# Designing a minibinder against a bacterial zinc ribbon domain-containing protein

The target was a zinc ribbon domain-containing protein from bacteria.

Target sequence: MMKTCAYCSEILDDSVMECPKCGRSMFIQTRTKAPSAGVSLKEDMALPKRTLSDLHLDILELLSEQRDFVNASQFIMSLPLENESQAQTAVMAIEEMVGAGLIEVKGRSKIRISPKGKETYDREKDLVGPE

Starting binder sequence: SIESRMLIRRLRRLLRILRRLLKDPGKSEREREEILWLIEFIENLIEYVEQGKANDERAHKYIRNIIDDFKRRIERLQN

The predicted pose of the binder on its target:
Amino acid sequence: MMKTCAYCSEILDDSVMECPKCGRSMFIQTRTKAPSAGVSLKEDMALPKRTLSDLHLDILELLSEQRDFVNASQFIMSLPLENESQAQTAVMAIEEMVGAGLIEVKGRSKIRISPKGKETYDREKDLVGPE
Amino acid sequence: SIESRMLIRRLRRLLRILRRLLKDPGKSEREREEILWLIEFIENLIEYVEQGKANDERAHKYIRNIIDDFKRRIERLQN
Repeated sequence: MMKTCAYCSEILDDSVMECPKCGRSMFIQTRTKAPSAGVSLKEDMALPKRTLSDLHLDILELLSEQRDFVNASQFIMSLPLENESQAQTAVMAIEEMVGAGLIEVKGRSKIRISPKGKETYDREKDLVGPE
Repeated sequence: SIESRMLIRRLRRLLRILRRLLKDPGKSEREREEILWLIEFIENLIEYVEQGKANDERAHKYIRNIIDDFKRRIERLQN
């Protein structure tokens, strides 16, 4: 049997306890395999680094200015893109952010920034992006 | 306008293909979700054009770019 993830709308098998797309747990984490104990030992950079592109941040900023869900296709048509070939890139950026839980989808056609998306935008808006 | 009518015709052709793919029992649930997203996106884009909102060259170029991308996605979904 299949179910839909409440956070990212990914279709999941009913036995799945964690969405592989967005990483959200539907329930308490269960031990699945021998743990990757060394993964948590990675050296992190001392300074926060921006992970979202300018396009992703622009989309989040514009969505945060909306009070309600907006039609995704109409939102794309309203974007002030410098290059018209970027329209498909904007569609892809929205889809990536839906998968990451930064954008919520209603009825498969409307989008809104999520609380996680707002938090991410606020954290990253003042960071310097990649050179 | 003639441009708008041509864009709507192209979008409706994509819809027709997607609706048939949605009925294909060989499609995974992930593929079905992608098809449904594309259908809703295109239906709303047609409405946008029918409302007369696609009335400049910029809007037409955006729509053509999206059509080209969606054609490639549909070709992948057909295989």

All structures and outcomes described here were computed rather than measured, so they are plausible predictions that await testing.

## 1. W37Y

In helix 2 of the starting binder, the first baseline, W37 hydrogen-bonded to target E95 and packed against E95 and R108. Replacing it with tyrosine was predicted to weaken binding. The mutant could not be placed reliably on the target. Tyrosine is also an aromatic hydrogen-bond donor, but it probably could not match the breadth or donor geometry of the indole.

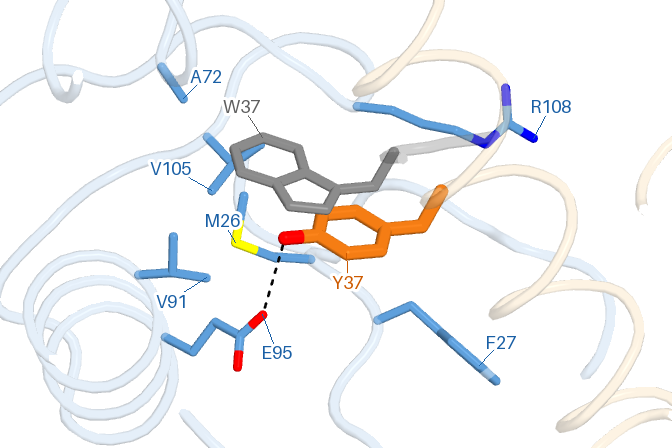
W37Y, with the old side chain gray, the new one orange and target residues, including E95 and R108, blue. In every panel, a dashed line is a polar contact in that particular model; the discussion ignores those that don't recur across predictions.

## 2. Y48W

Further along helix 2, binder Y48 rested against target M77. With tryptophan there, the modelled interface deteriorated. No dependable binding arrangement emerged. Aromatic rings generally pair well with methionine, so the difficulty may have been the size of the fused ring.

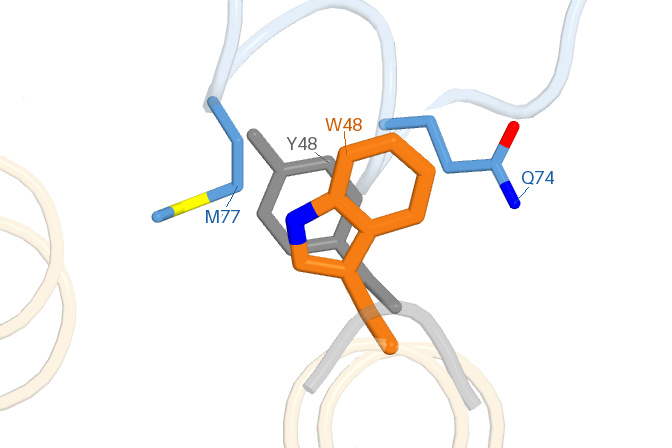
Y48W beside target Q74 and M77.

## 3. E29D

This mutation shortened binder E29, a helix 2 residue without a lasting target contact. Predicted binding was essentially unchanged, and the baseline was kept. Aspartate found no stable partner either, and preserving the charge away from the interface presumably disturbed little.

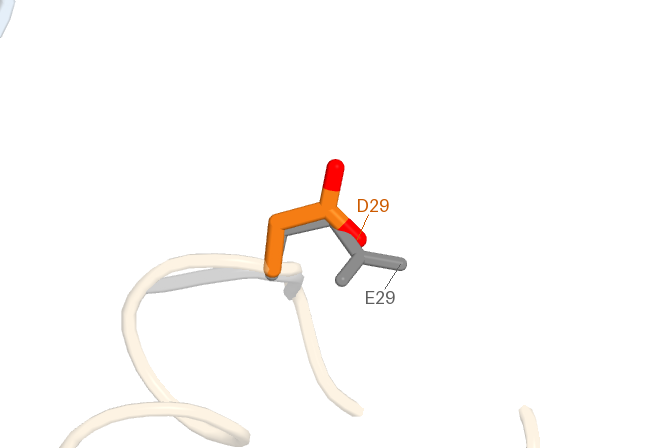
E29D, with the old binder overlaid on the new pose and no target residue near enough to draw.

## 4. K61G

Binder K61, in helix 3, lay against target E84. Removing its side chain was predicted to strengthen binding, and K61G entered the baseline. Glycine only grazed E84. Although lysine beside glutamate looks attractive, this pair had formed no salt bridge, and losing the bulk may have let the helix settle more comfortably.

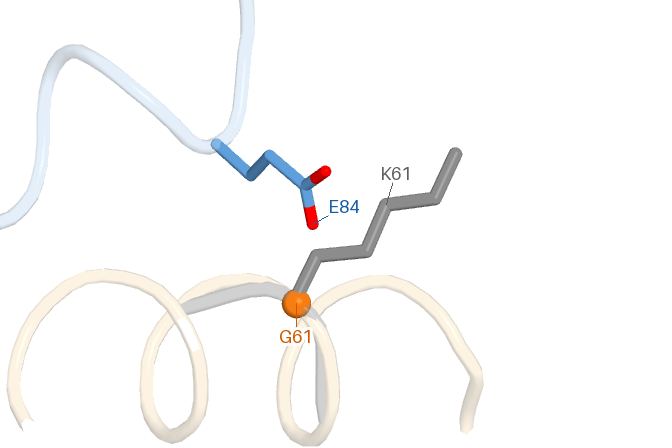
K61G near target E84, with the old binder overlaid on the new pose.

## 5. N44D

In helix 2, binder N44 touched target N71 and hydrogen-bonded to it. Aspartate left the modelled interface about as good as before and was not adopted. It still lay against N71, but hydrogen-bonded to target S109 instead, apparently an even trade.

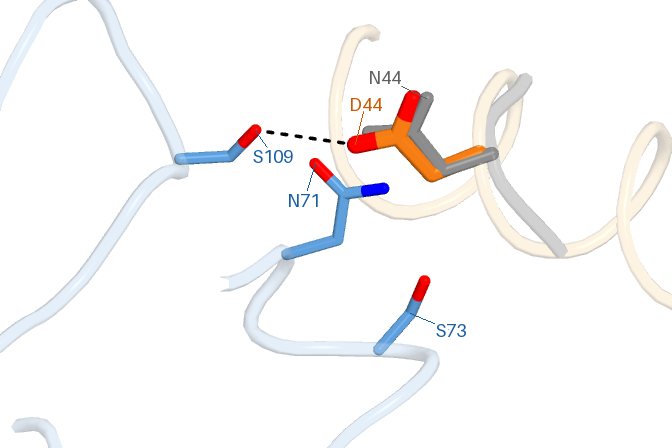
N44D among target N71, S73 and S109.

## 6. N65S

In the baseline, binder N65 on helix 3 contacted target E84 and S85. The modelled interface improved when it became serine, making K61G/N65S the baseline. S65 nestled against S85 and hydrogen-bonded to the backbone of target S85 and Q88. It made further hydrogen bonds to Q88, involving its own backbone as well. A short hydroxyl-bearing side chain probably suited the close approach between these helices.

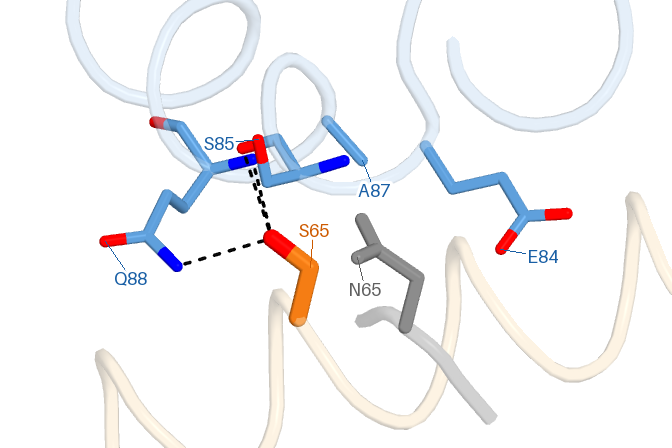
N65S with target E84, S85, A87 and Q88.

## 7. L45V

Binder L45 reached from helix 2 to target S73 and M77. Valine was predicted to weaken binding greatly. The position of the mutant binder was uncertain, leaving no new contacts to interpret. Valine is shorter and less favorable in helices, so it may have left a gap despite being hydrophobic.

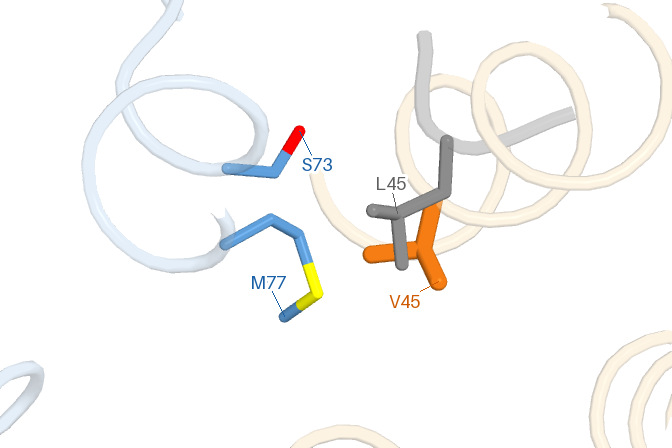
L45V facing target S73 and M77.

## 8. Y62R

From helix 3, binder Y62 packed among target M77, L81, E84 and A87 and hydrogen-bonded to the backbone of L79 and L81. Arginine made the modelled interface deteriorate severely. No trustworthy complex was obtained. Arginine can donate hydrogen bonds, but a flexible, charged chain was probably a poor substitute for a ring in this largely nonpolar site.

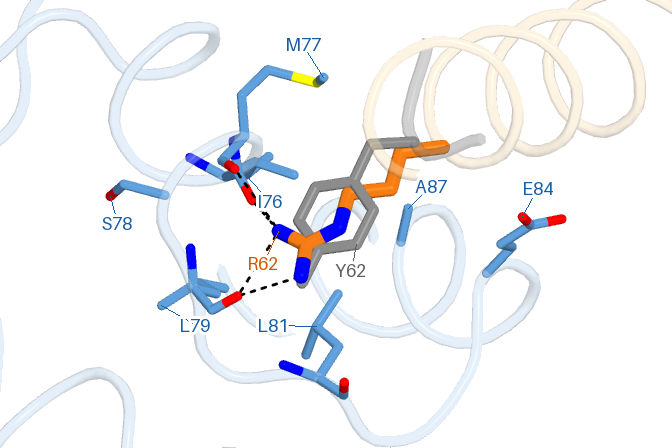
Y62R surrounded by target residues including M77, L79, L81, E84 and A87.

## 9. F41W

Binder F41, in helix 2, sat against target A72, S73, I76 and V91. Enlarging it to tryptophan was predicted to weaken binding sharply. The model no longer located the binder with confidence. Phenylalanine likely filled this mostly hydrophobic patch already, leaving little room for an indole.

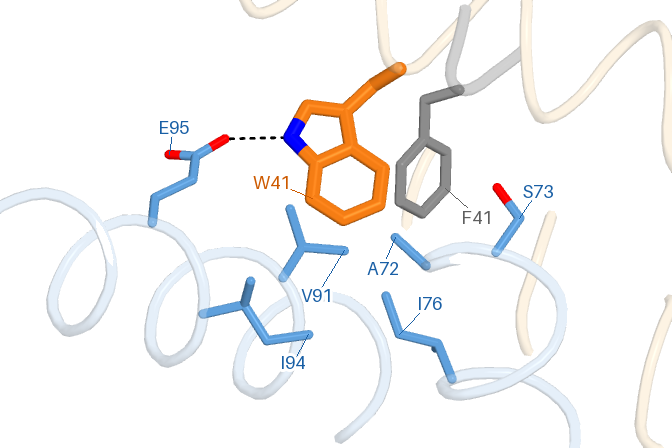
F41W with nearby target residues, including A72, S73, I76 and V91.

## 10. E33K

Binder E33, in helix 2, only brushed target S25 and R108 in the baseline, although it had formed a salt bridge with R108 in the starting design. On reversal of its charge, the modelled interface deteriorated markedly. K33 held no persistent target contact, while binder W37 gained packing against target S109. Repulsion between the lysine and R108 may have outweighed that gain.

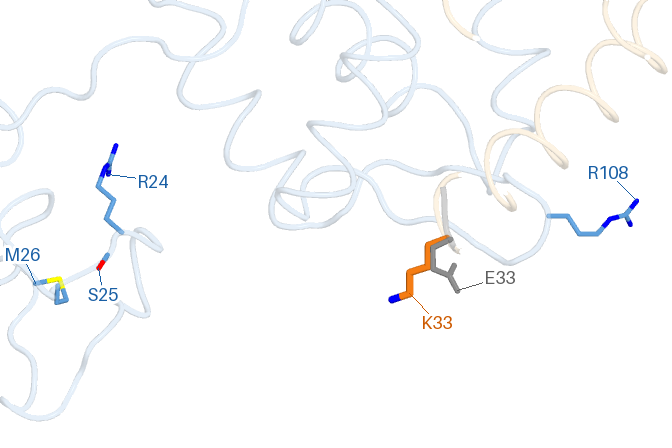
E33K near target R24, S25, M26 and R108.

## 11. E57R

In helix 3, binder E57 made only glancing contact with target E84. Substituting arginine was predicted to weaken binding. R57 remained just as marginally in touch with E84 and formed no salt bridge. Simple charge pairing would have suggested a benefit, and the contacts did not explain the loss.

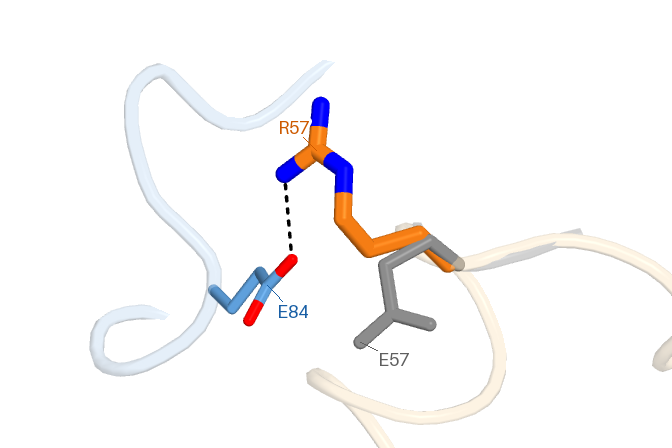
E57R beside target E84.

## 12. E34V

Binder E34, in helix 2, had no consistent partner on the target. Mutation to valine made little difference to predicted binding, so glutamate stayed. V34 did pack against target M17 and F27. Any benefit from this nonpolar contact may have been offset by valine's lower preference for helices.

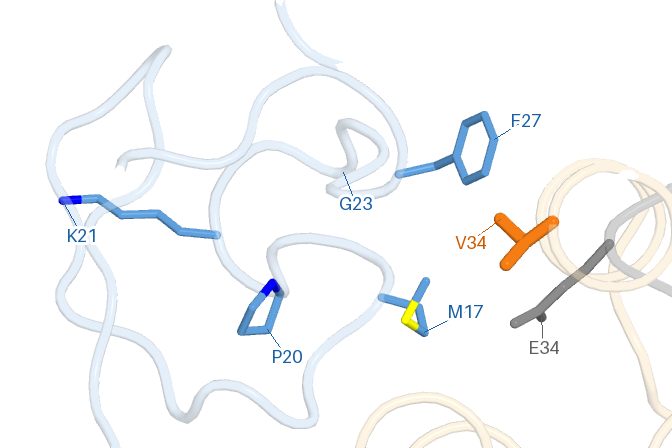
E34V with target M17, P20, K21, G23 and F27.

## 13. K53I

Binder K53 lay in the loop between helices 2 and 3, just within reach of target Q74. With isoleucine, the modelled interface deteriorated greatly. The binding arrangement became unreliable, which so faint an original contact could hardly explain. A branched, hydrophobic residue might have disturbed the loop that links the binding helices.

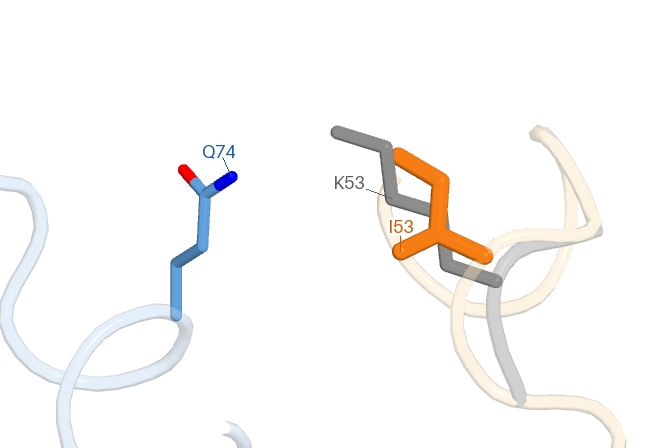
K53I next to target Q74.

## 14. D69V

Binder D69, a turn beyond S65 in helix 3, leaned on target Q88. Valine here was predicted to weaken binding substantially. It packed against Q88 and also target M92, but binder S65 lost hydrogen bonds to Q88. The added hydrophobic contact probably could not repay the disruption of this polar network.

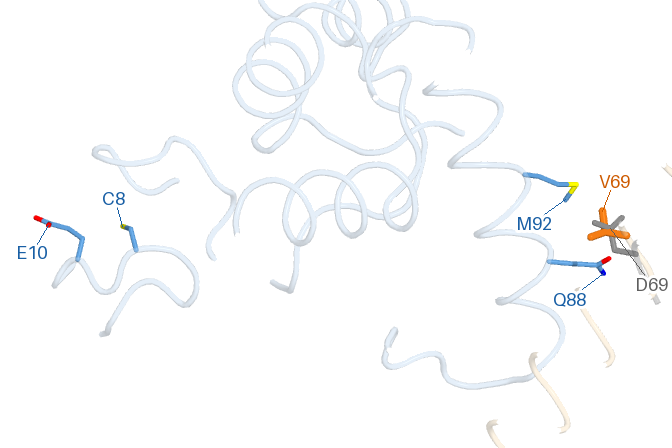
D69V with target C8, E10, Q88 and M92.

## 15. E33Q

This design neutralized binder E33, still in light contact with target S25 and R108, while preserving its size. The modelled interface deteriorated, though less than with lysine. Glutamine likewise kept no regular target contact. The order of preference, negative over neutral over positive, suggested that attraction to R108 mattered even without close packing.

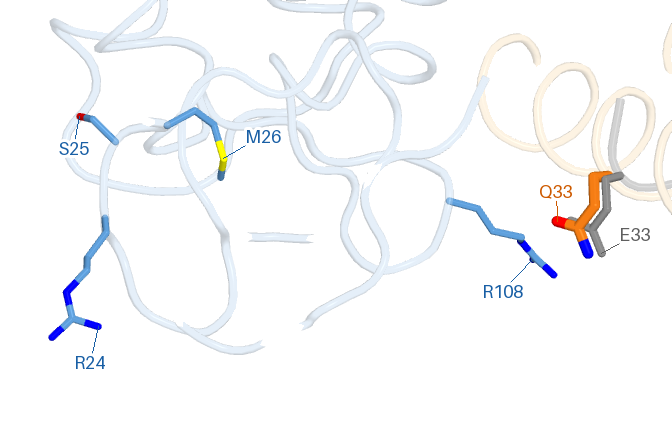
E33Q near target R24, S25, M26 and R108.

## 16. E57I

Binder E57, at the fringe of target E84, was next changed to isoleucine. Binding was predicted to weaken greatly, and no convincing placement was found. Both arginine and isoleucine had removed a like-charge pairing, yet both fared worse. Glutamate may instead have stabilized the binder itself, since acidic residues are often favorable near the start of a helix.

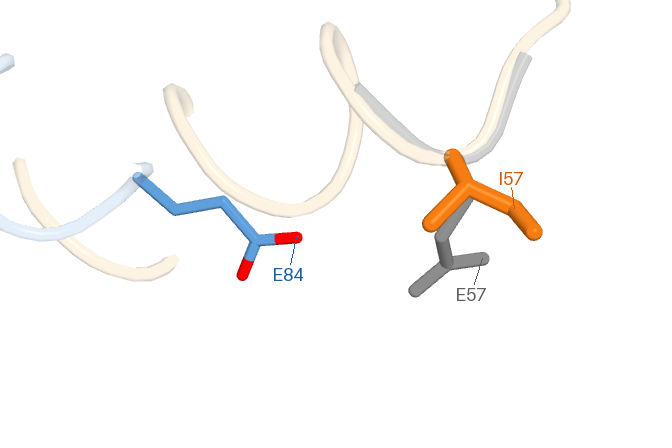
E57I beside target E84.

## 17. G61K

Binder G61, which scarcely met target E84, was returned to lysine, now with serine at position 65. The modelled interface deteriorated sharply, so glycine remained. K61 regained its packing against E84, but binder S65 no longer packed against target S85. Together with design 4, this suggested that bulk at position 61 hindered the close approach of helix 3.

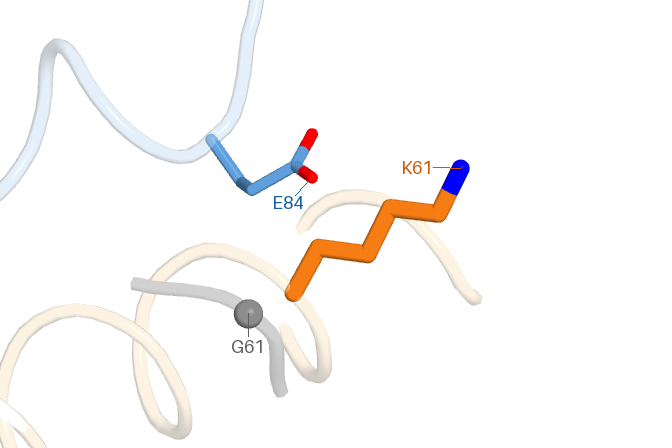
G61K beside target E84.

## 18. R13E

Binder R13, in helix 1, had no sustained contact with the target. Reversing its charge was predicted to strengthen binding greatly, and the mutation joined the baseline. E13 had no sustained contact either, so direct interactions did not account for the gain. Longer-range electrostatics or relief of repulsion within the arginine-rich helix may have contributed.

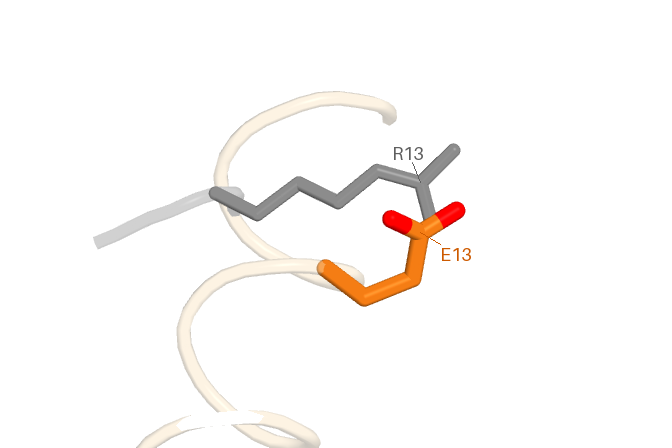
R13E, with no target residue near enough to draw.

## What the predictions favor

The best design was R13E/K61G/N65S. Its interface was confidently modelled, and it was predicted to bind much more strongly than the starting binder.

Final binder sequence: SIESRMLIRRLRELLRILRRLLKDPGKSEREREEILWLIEFIENLIEYVEQGKANDERAHGYIRSIIDDFKRRIERLQN

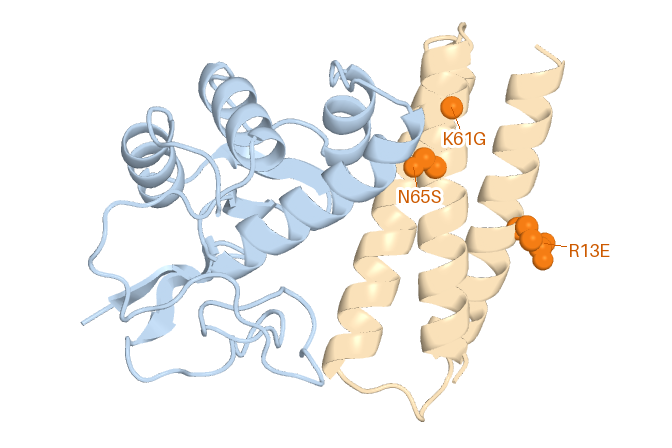
The whole final complex, with the target pale blue, the binder pale orange and side chains that differ from the start as orange spheres.

Binder helices 2 and 3 carried the interface. The predictions favored closely fitted aromatic and aliphatic side chains: F41 against target A72, I76 and V91, L45 and Y48 against target M77, and W37 and Y62 where ring packing combined with hydrogen bonding. Binder I63, I66 and F70 added nonpolar packing, while R58, R72 and R73 made polar contacts with target L79, Q88 and E95, respectively, although none of these positions was varied.

Opposite target E84, S85 and Q88, the models preferred small or polar binder residues: glycine at 61, serine at 65 and aspartate at 69. They also favored glutamate at 33, which formed a salt bridge with target R108 in the final design, and at 13 and 57, for reasons the contacts did not reveal. Binder positions 29, 34 and 44 tolerated the mutations tried.

The predictions argued against resizing the binder's fitted hydrophobic residues, replacing Y62 with arginine, restoring lysine at 61, removing the negative charge at 33 or 57, or placing branched hydrophobic side chains at 53, 57 or 69.